# Designing a minibinder against a Nitrospirota thioesterase domain-containing protein

The chemical problem here is to lay helices across an exposed β-sheet where valines and aromatic rings sit right beside serines and charged residues. A binder has to cover the greasy parts without stranding polar groups away from water.

The target is a thioesterase domain-containing protein from a Nitrospirota bacterium, possibly just one domain of it. The structures and outcomes below are all predictions, with no experimental affinity measurements behind them.

Target: MKFASASGRWLIEDYNGGPEGLMRSLTQKVVDELPQDALGHVKGFAEFDGGEVYVSSTLIPVEINLSTKGKFKGGAITANMVLVFAELTADIMEQALELGKQKVETGFNCRFIKERKR

Starting 79-residue binder: MKKDKLIERFLEVVKENGFPYDESLVEQLRKWVDESKNKYDLQEKIHKYIVKQMKSGNFSYIILADIFQLIILLVEEEE

Backbone model:
Amino acid sequence: MKFASASGRWLIEDYNGGPEGLMRSLTQKVVDELPQDALGHVKGFAEFDGGEVYVSSTLIPVEINLSTKGKFKGGAITANMVLVFAELTADIMEQALELGKQKVETGFNCRFIKERKR
Amino acid sequence: MKKDKLIERFLEVVKENGFPYDESLVEQLRKWVDESKNKYDLQEKIHKYIVKQMKSGNFSYIILADIFQLIILLVEEEE
Repeated sequence: MKFASASGRWLIEDYNGGPEGLMRSLTQKVVDELPQDALGHVKGFAEFDGGEVYVSSTLIPVEINLSTKGKFKGGAITANMVLVFAELTADIMEQALELGKQKVETGFNCRFIKERKR
Repeated sequence: MKKDKLIERFLEVVKENGFPYDESLVEQLRKWVDESKNKYDLQEKIHKYIVKQMKSGNFSYIILADIFQLIILLVEEEE
């Protein structure tokens, strides 16, 4: 069975909401750009001063689950996301990630500033 | 849960897909498989590991551990 992956890490600027809403929206927009019958995960993680949000979603069925620690009181949010799917190409997942990101930026009038991380 | 099959299948997938082999991660996976009472206990250990790696931004380990989670489901379905 063939697996591929895509990932990204960003600093989030000008977003007026909380990290839970951010990560739920990003995950949903990425999932919307993937084939409906794909086997795999979309996983995300956001950090903020005093806490964190973990998100995970599948596609069969689409089920977005969040887990939050700490309380957001404003400030910088960093986010990362990893996609791992069977029988999809890296190009498809990279496109889904980029398109999902762009839709969140447009929808919330915010910016995702790319960070490189190992 | 067929513990021997999980590790064997993971190693096959890692090799087939050209993912970097990491002996210490494989040894950790073997340990978690041996220690776990059932698939839910195993999944919880792997989930905690994934969250830790996501904090550190270690995408390679997140990807490998997530593949192992998917293999648990695939091996169960083969039964």

Each mutant is built on, and compared with, the incumbent, meaning the best design so far. All swaps are in the binder.

## V51→Q and F59→E

V51, in helix 3, touches target Y54, while F59, in helix 4, covers target S7, N80 and V82. Predicted affinity increases, and this mutant becomes the incumbent.

Q51 keeps the Y54 contact and adds a backbone hydrogen bond. E59 hydrogen-bonds to S7 and forms a salt bridge with target K117. This polar edge plausibly suits a carboxylate better than a ring, though either swap could be responsible.

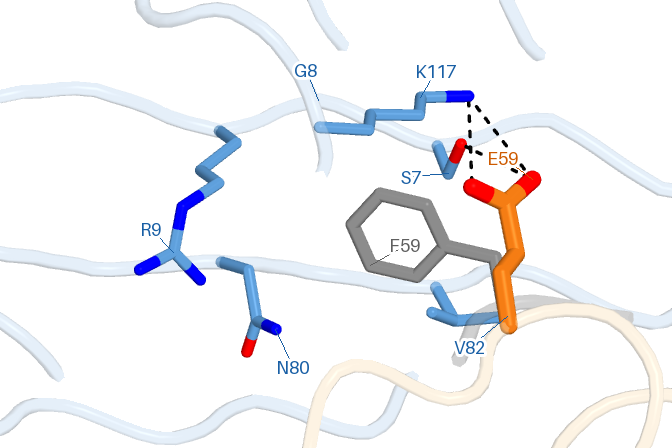
F59→E near target S7 and K117, with the old side chain gray, the new one orange and target residues blue. Each close-up shows one of several predicted models, with close polar atoms joined by dashes; the description keeps to bonds found in a majority of the models.

## K55→H and L70→K

K55 lies against target F45 and pairs with target E52; L70 covers target F3, L39, G40 and H41. The modelled interaction gets far weaker.

No reliable binding geometry emerges. Histidine probably loses the salt bridge, while lysine brings charge into a largely nonpolar patch.

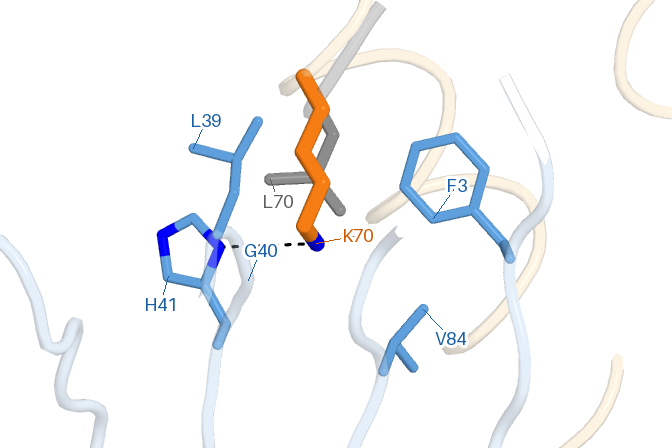
L70→K beside target F3, L39, G40 and H41.

## N17→R and M54→S

N17, in helix 1, hydrogen-bonds to the backbone of target M1 and F3. Binder M54 stretches over target K43, G44 and F45. Predicted affinity drops sharply.

The mutant cannot be placed with confidence. Serine likely leaves a hollow, and arginine may be too long to reproduce asparagine's hydrogen bonds.

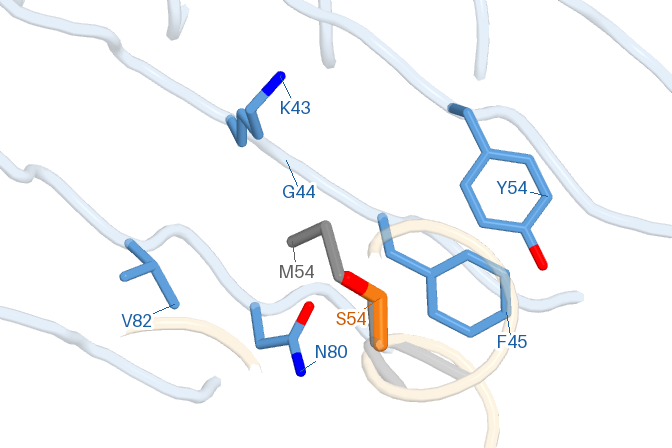
M54→S, laid onto the earlier design's pose, near target K43, G44 and F45.

## D66→R and L74→M

D66 hydrogen-bonds to target H41 and forms a salt bridge with target K43; L74 touches target M1 and L39. This pair is expected to reduce affinity greatly.

Again the docking is uncertain. Putting a positive charge opposite K43 is the obvious suspect, although the methionine's effect is not isolated.

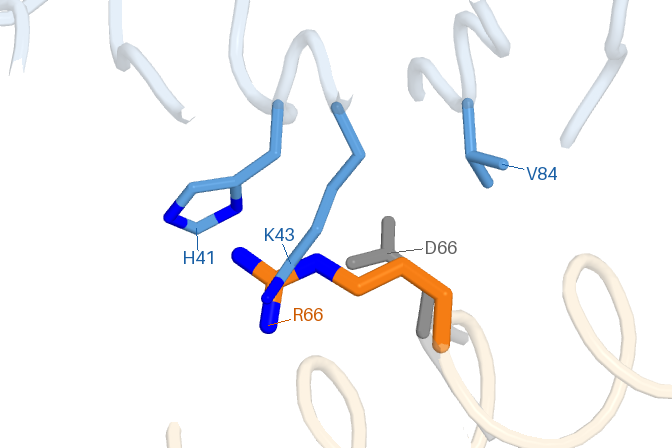
D66→R next to target H41, K43 and V84.

## L70→I and L73→Y

L70 sits on the patch around target F3 and L39, whereas L73 makes no lasting target contact. The modelled interaction gets stronger, so both swaps join the incumbent.

I70 retains F3, L39 and G40 but gives up target H41. Y73 reaches L39, and binder E16 now rests against target M1. The larger ring may extend the covered surface.

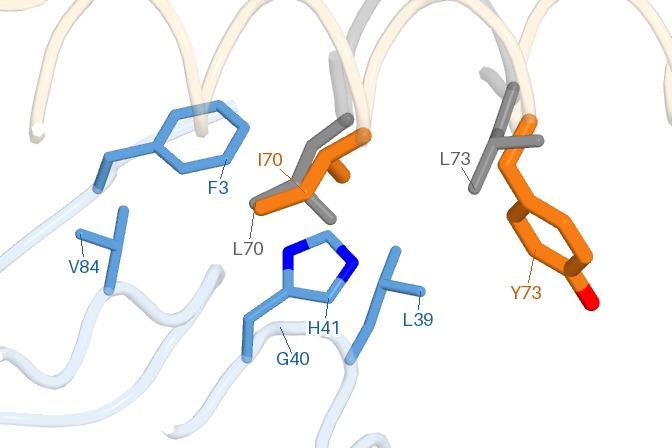
L70→I and L73→Y around target F3, L39 and H41.

## Q51→L and Y73→F

Q51 touches target Y54, and Y73 touches target L39. Predicted affinity decreases.

Both contacts survive and L51 even adds target F45, so the contacts don't explain the loss. Each swap removes a polar group, which may matter at these positions.

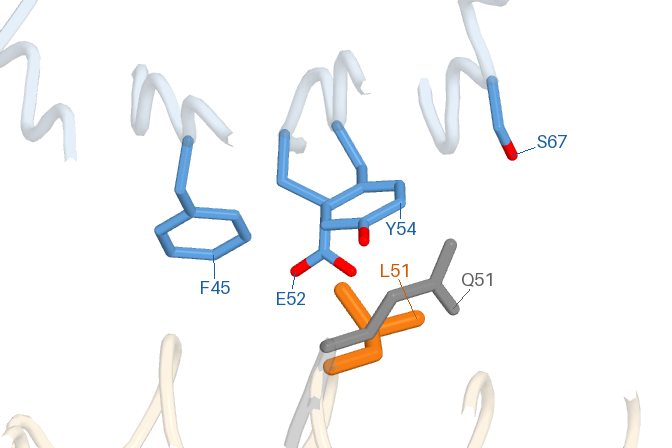
Q51→L near target F45 and Y54.

## E16→H and M54→A

E16 hydrogen-bonds to the backbone at target M1 and K2; M54 spans target K43 to F45. The modelled interaction weakens dramatically.

H16 disengages and A54 keeps only F45. Binder I50 also loses target K43, though E59 picks up target V82. As with serine, a short residue at 54 probably underfills the site, but the lost hydrogen bonds could matter too.

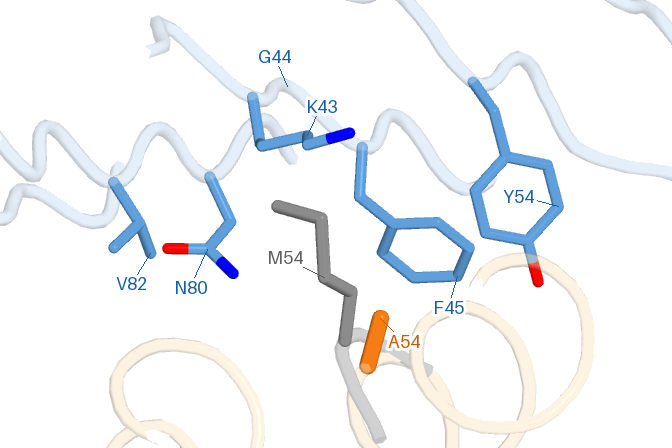
M54→A over target K43, G44 and F45.

## I70→V and L74→V

I70 contacts target F3, L39 and G40, and L74 contacts target M1 and L39. Predicted affinity is essentially unchanged, and the incumbent stays.

V70 loses G40 and V74 loses L39, while binder N17 and Y73 also shed some packing. This end apparently tolerates smaller aliphatic groups.

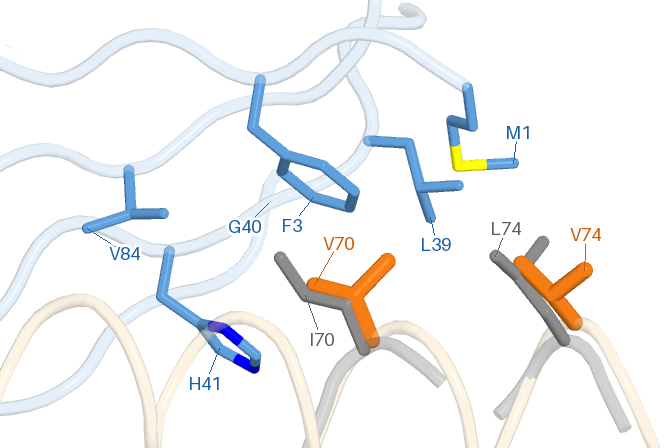
I70→V and L74→V near target M1, F3 and L39.

## E16→D and K55→W

E16 holds the target's N-terminal backbone, and K55 pairs with target E52 beside F45. These swaps are expected to reduce affinity substantially.

D16 keeps its backbone bond to target K2 but loses M1. W55 touches F45 and E52 and makes a backbone hydrogen bond with target R118, but cannot form a salt bridge. Lost reach, lost charge or both may be to blame.

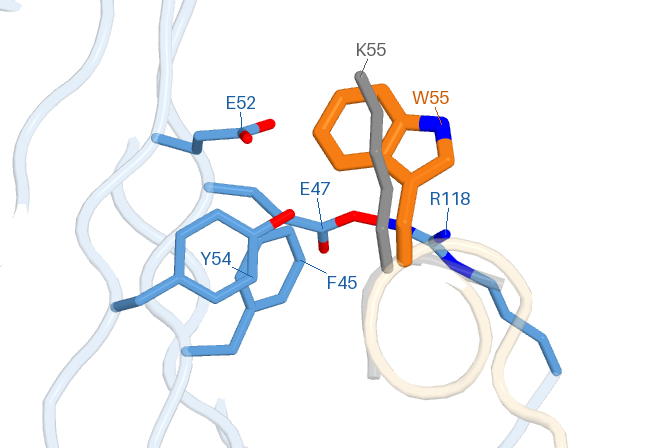
K55→W beside target F45, E52 and R118.

## E59→Q and L74→W

E59 engages target S7 and K117, while L74 lies against target M1 and L39. Predicted affinity falls steeply.

Q59 preserves the S7 hydrogen bond without the salt bridge, and W74 touches only M1. Neutralizing position 59 may be costly, and tryptophan may be too bulky for its spot.

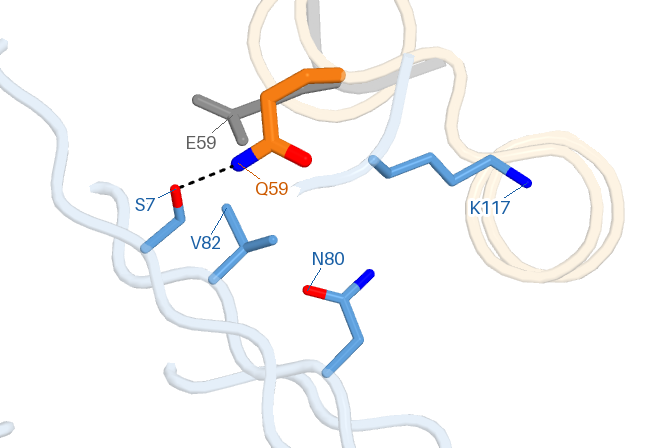
E59→Q near target S7 and K117.

## D66→E and L74→I

D66 binds target H41 and K43 above V84; L74 meets target M1 and L39. The modelled interaction gets weaker.

The new residues keep these contacts, but binder I67 loses target V84. Perhaps the longer acid nudges helix 4 away, in which case length matters as well as charge.

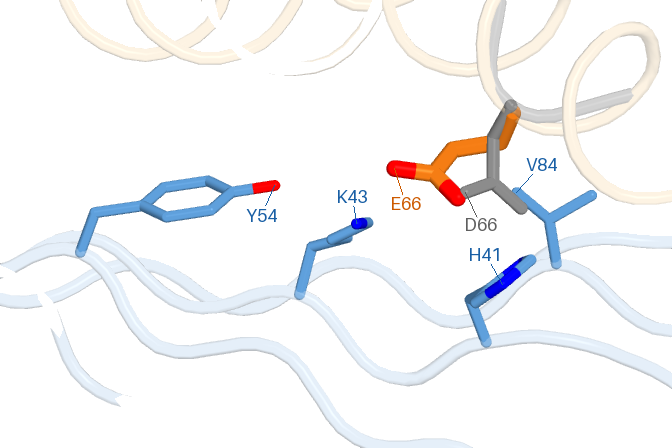
D66→E beside target H41, K43 and V84.

## E59→A and I67→K

E59 bonds to target S7 and K117, and I67 rests on target F3 and V84. Predicted affinity decreases severely.

The model finds no convincing arrangement. Alanine cannot make those polar bonds, and lysine would probably bury a charge between hydrophobic residues.

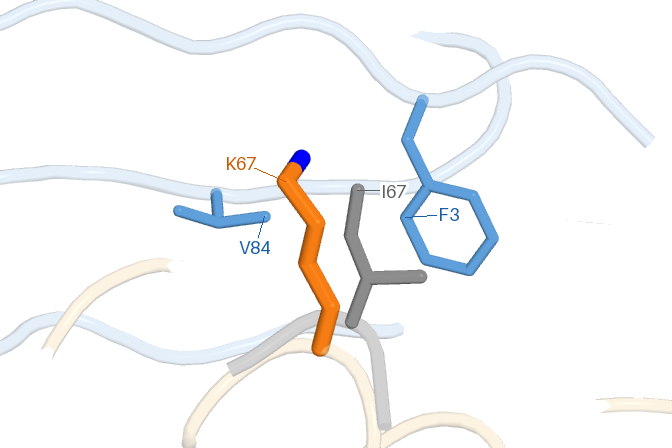
I67→K facing target F3 and V84.

## V13→M and I67→V

Both old residues touch target F3, and I67 also reaches target V84. The modelled interaction holds about level, so neither swap is kept.

M13 adds target M1, while V67 keeps only F3. Either both are tolerated or a gain offsets a loss.

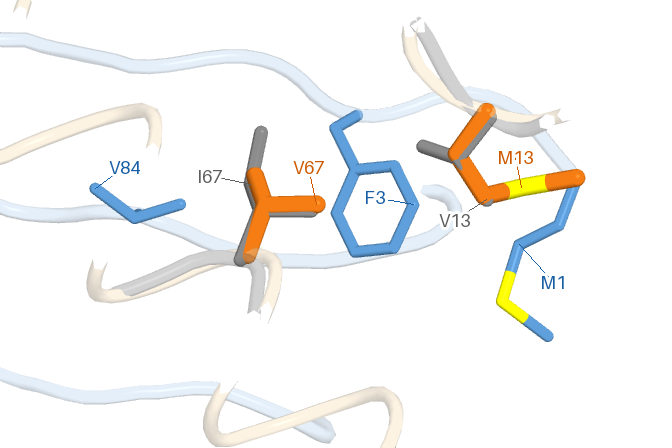
V13→M and I67→V around target M1, F3 and V84.

## I63→G and I67→P

I63 covers target S5 and V84, and I67 bridges target F3 and V84. A large decrease in affinity is predicted.

G63 loses touch with the target, although P67 retains both partners. Binder E16 gains packing against target K2, and Y73 loses target L39. Glycine and proline one turn apart likely destabilize helix 4.

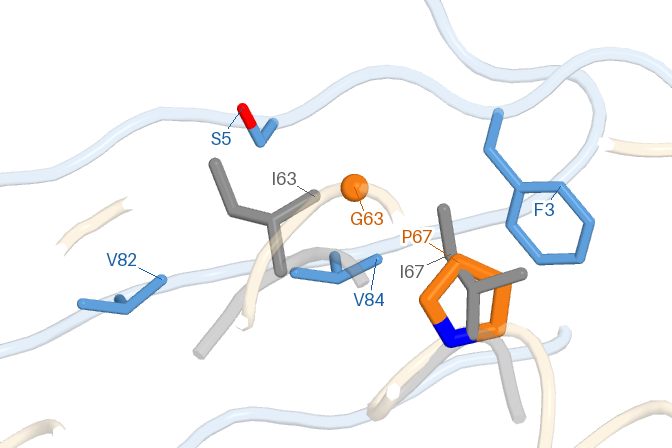
I63→G and I67→P over target F3, S5 and V84.

## M54→F and I62→Q

M54 lies across target K43, G44 and F45, and I62 contacts target V82. The modelled interaction becomes much weaker.

Yet F54 adds target Y54, N80 and V82, and Q62 still touches V82, so lost contacts are not the explanation. A rigid ring may fit worse than flexible methionine, or the amide may be poorly solvated against valine.

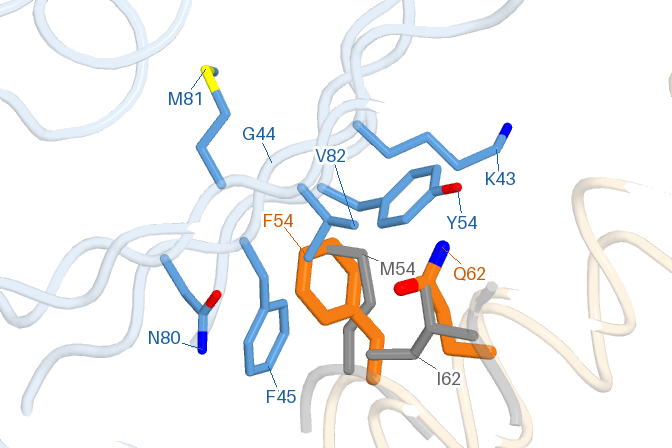
M54→F and I62→Q near target G44, F45, Y54 and V82.

## K55→R and I63→V

K55 meets target F45 and E52, while I63 meets target S5 and V84. Predicted affinity hardly moves, and the incumbent remains.

Both new residues keep their partners. Arginine preserves the salt bridge but approaches target K69, a like charge that may cancel any benefit.

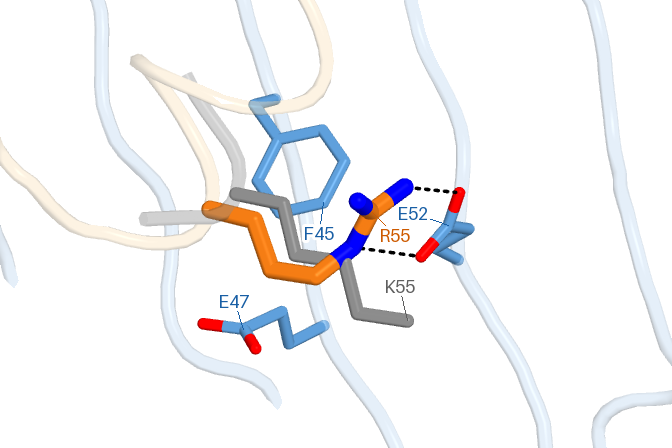
K55→R beside target F45, E47 and E52.

## H47→D and I63→V

H47, in helix 3, has no persistent target contact in the incumbent, and I63 touches target S5 and V84. The pair is expected to enhance affinity, and both swaps are kept.

D47 forms a salt bridge with target K43 and hydrogen-bonds to target Y54, while V63 keeps its partners. Binder M54 gains target V82, though N17 and Y73 lose some packing. Since I63→V also appears in the previous, neutral mutant, the aspartate is the likelier source of the gain.

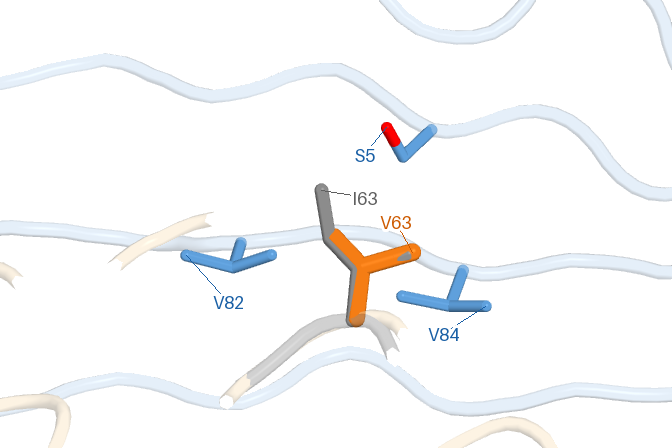
I63→V over target S5, V82 and V84.

## What this target wants

The best design overall carries H47→D, V51→Q, F59→E, I63→V, L70→I and L73→Y. Its predicted affinity is far higher than the starting design's, and its interface is modelled confidently.

Final binder: MKKDKLIERFLEVVKENGFPYDESLVEQLRKWVDESKNKYDLQEKIDKYIQKQMKSGNESYIVLADIFQIIIYLVEEEE

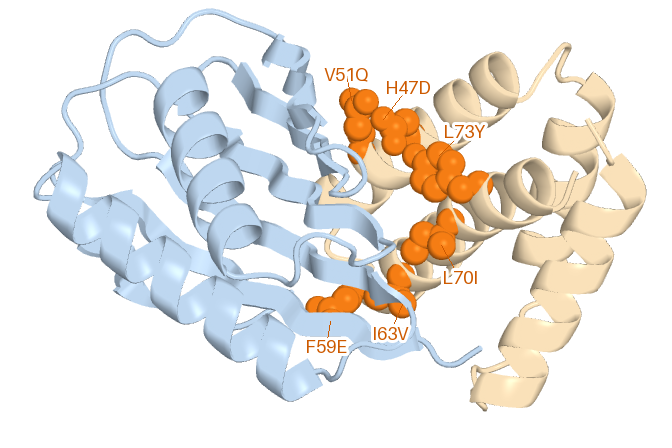
The final complex, with the target pale blue, the binder pale orange and side chains that differ from the start as orange spheres.

Because the swaps come in pairs, these preferences are inferences. The predictions favor aliphatic binder residues at 62, 63, 67, 70 and 74, over target V82, V84, F3 and L39, with valine often sufficient. Methionine is the favored filler at binder position 54, above target G44 and F45.

Around that core, they favor aspartates at binder 47 and 66 facing target K43, a positive charge at 55 for target E52, and E16 and N17 along the target's N-terminal backbone. Polar groups also appear to suit binder Q51, E59 and Y73. In the final model, Q51 touches target Y54, Y73 hydrogen-bonds to target H41, and E59 bonds to target S7 without a steady K117 salt bridge.

The predictions argue against charges on the hydrophobic patch, a positive residue opposite target K43, shrinking or stiffening binder M54, and glycine or proline within helix 4.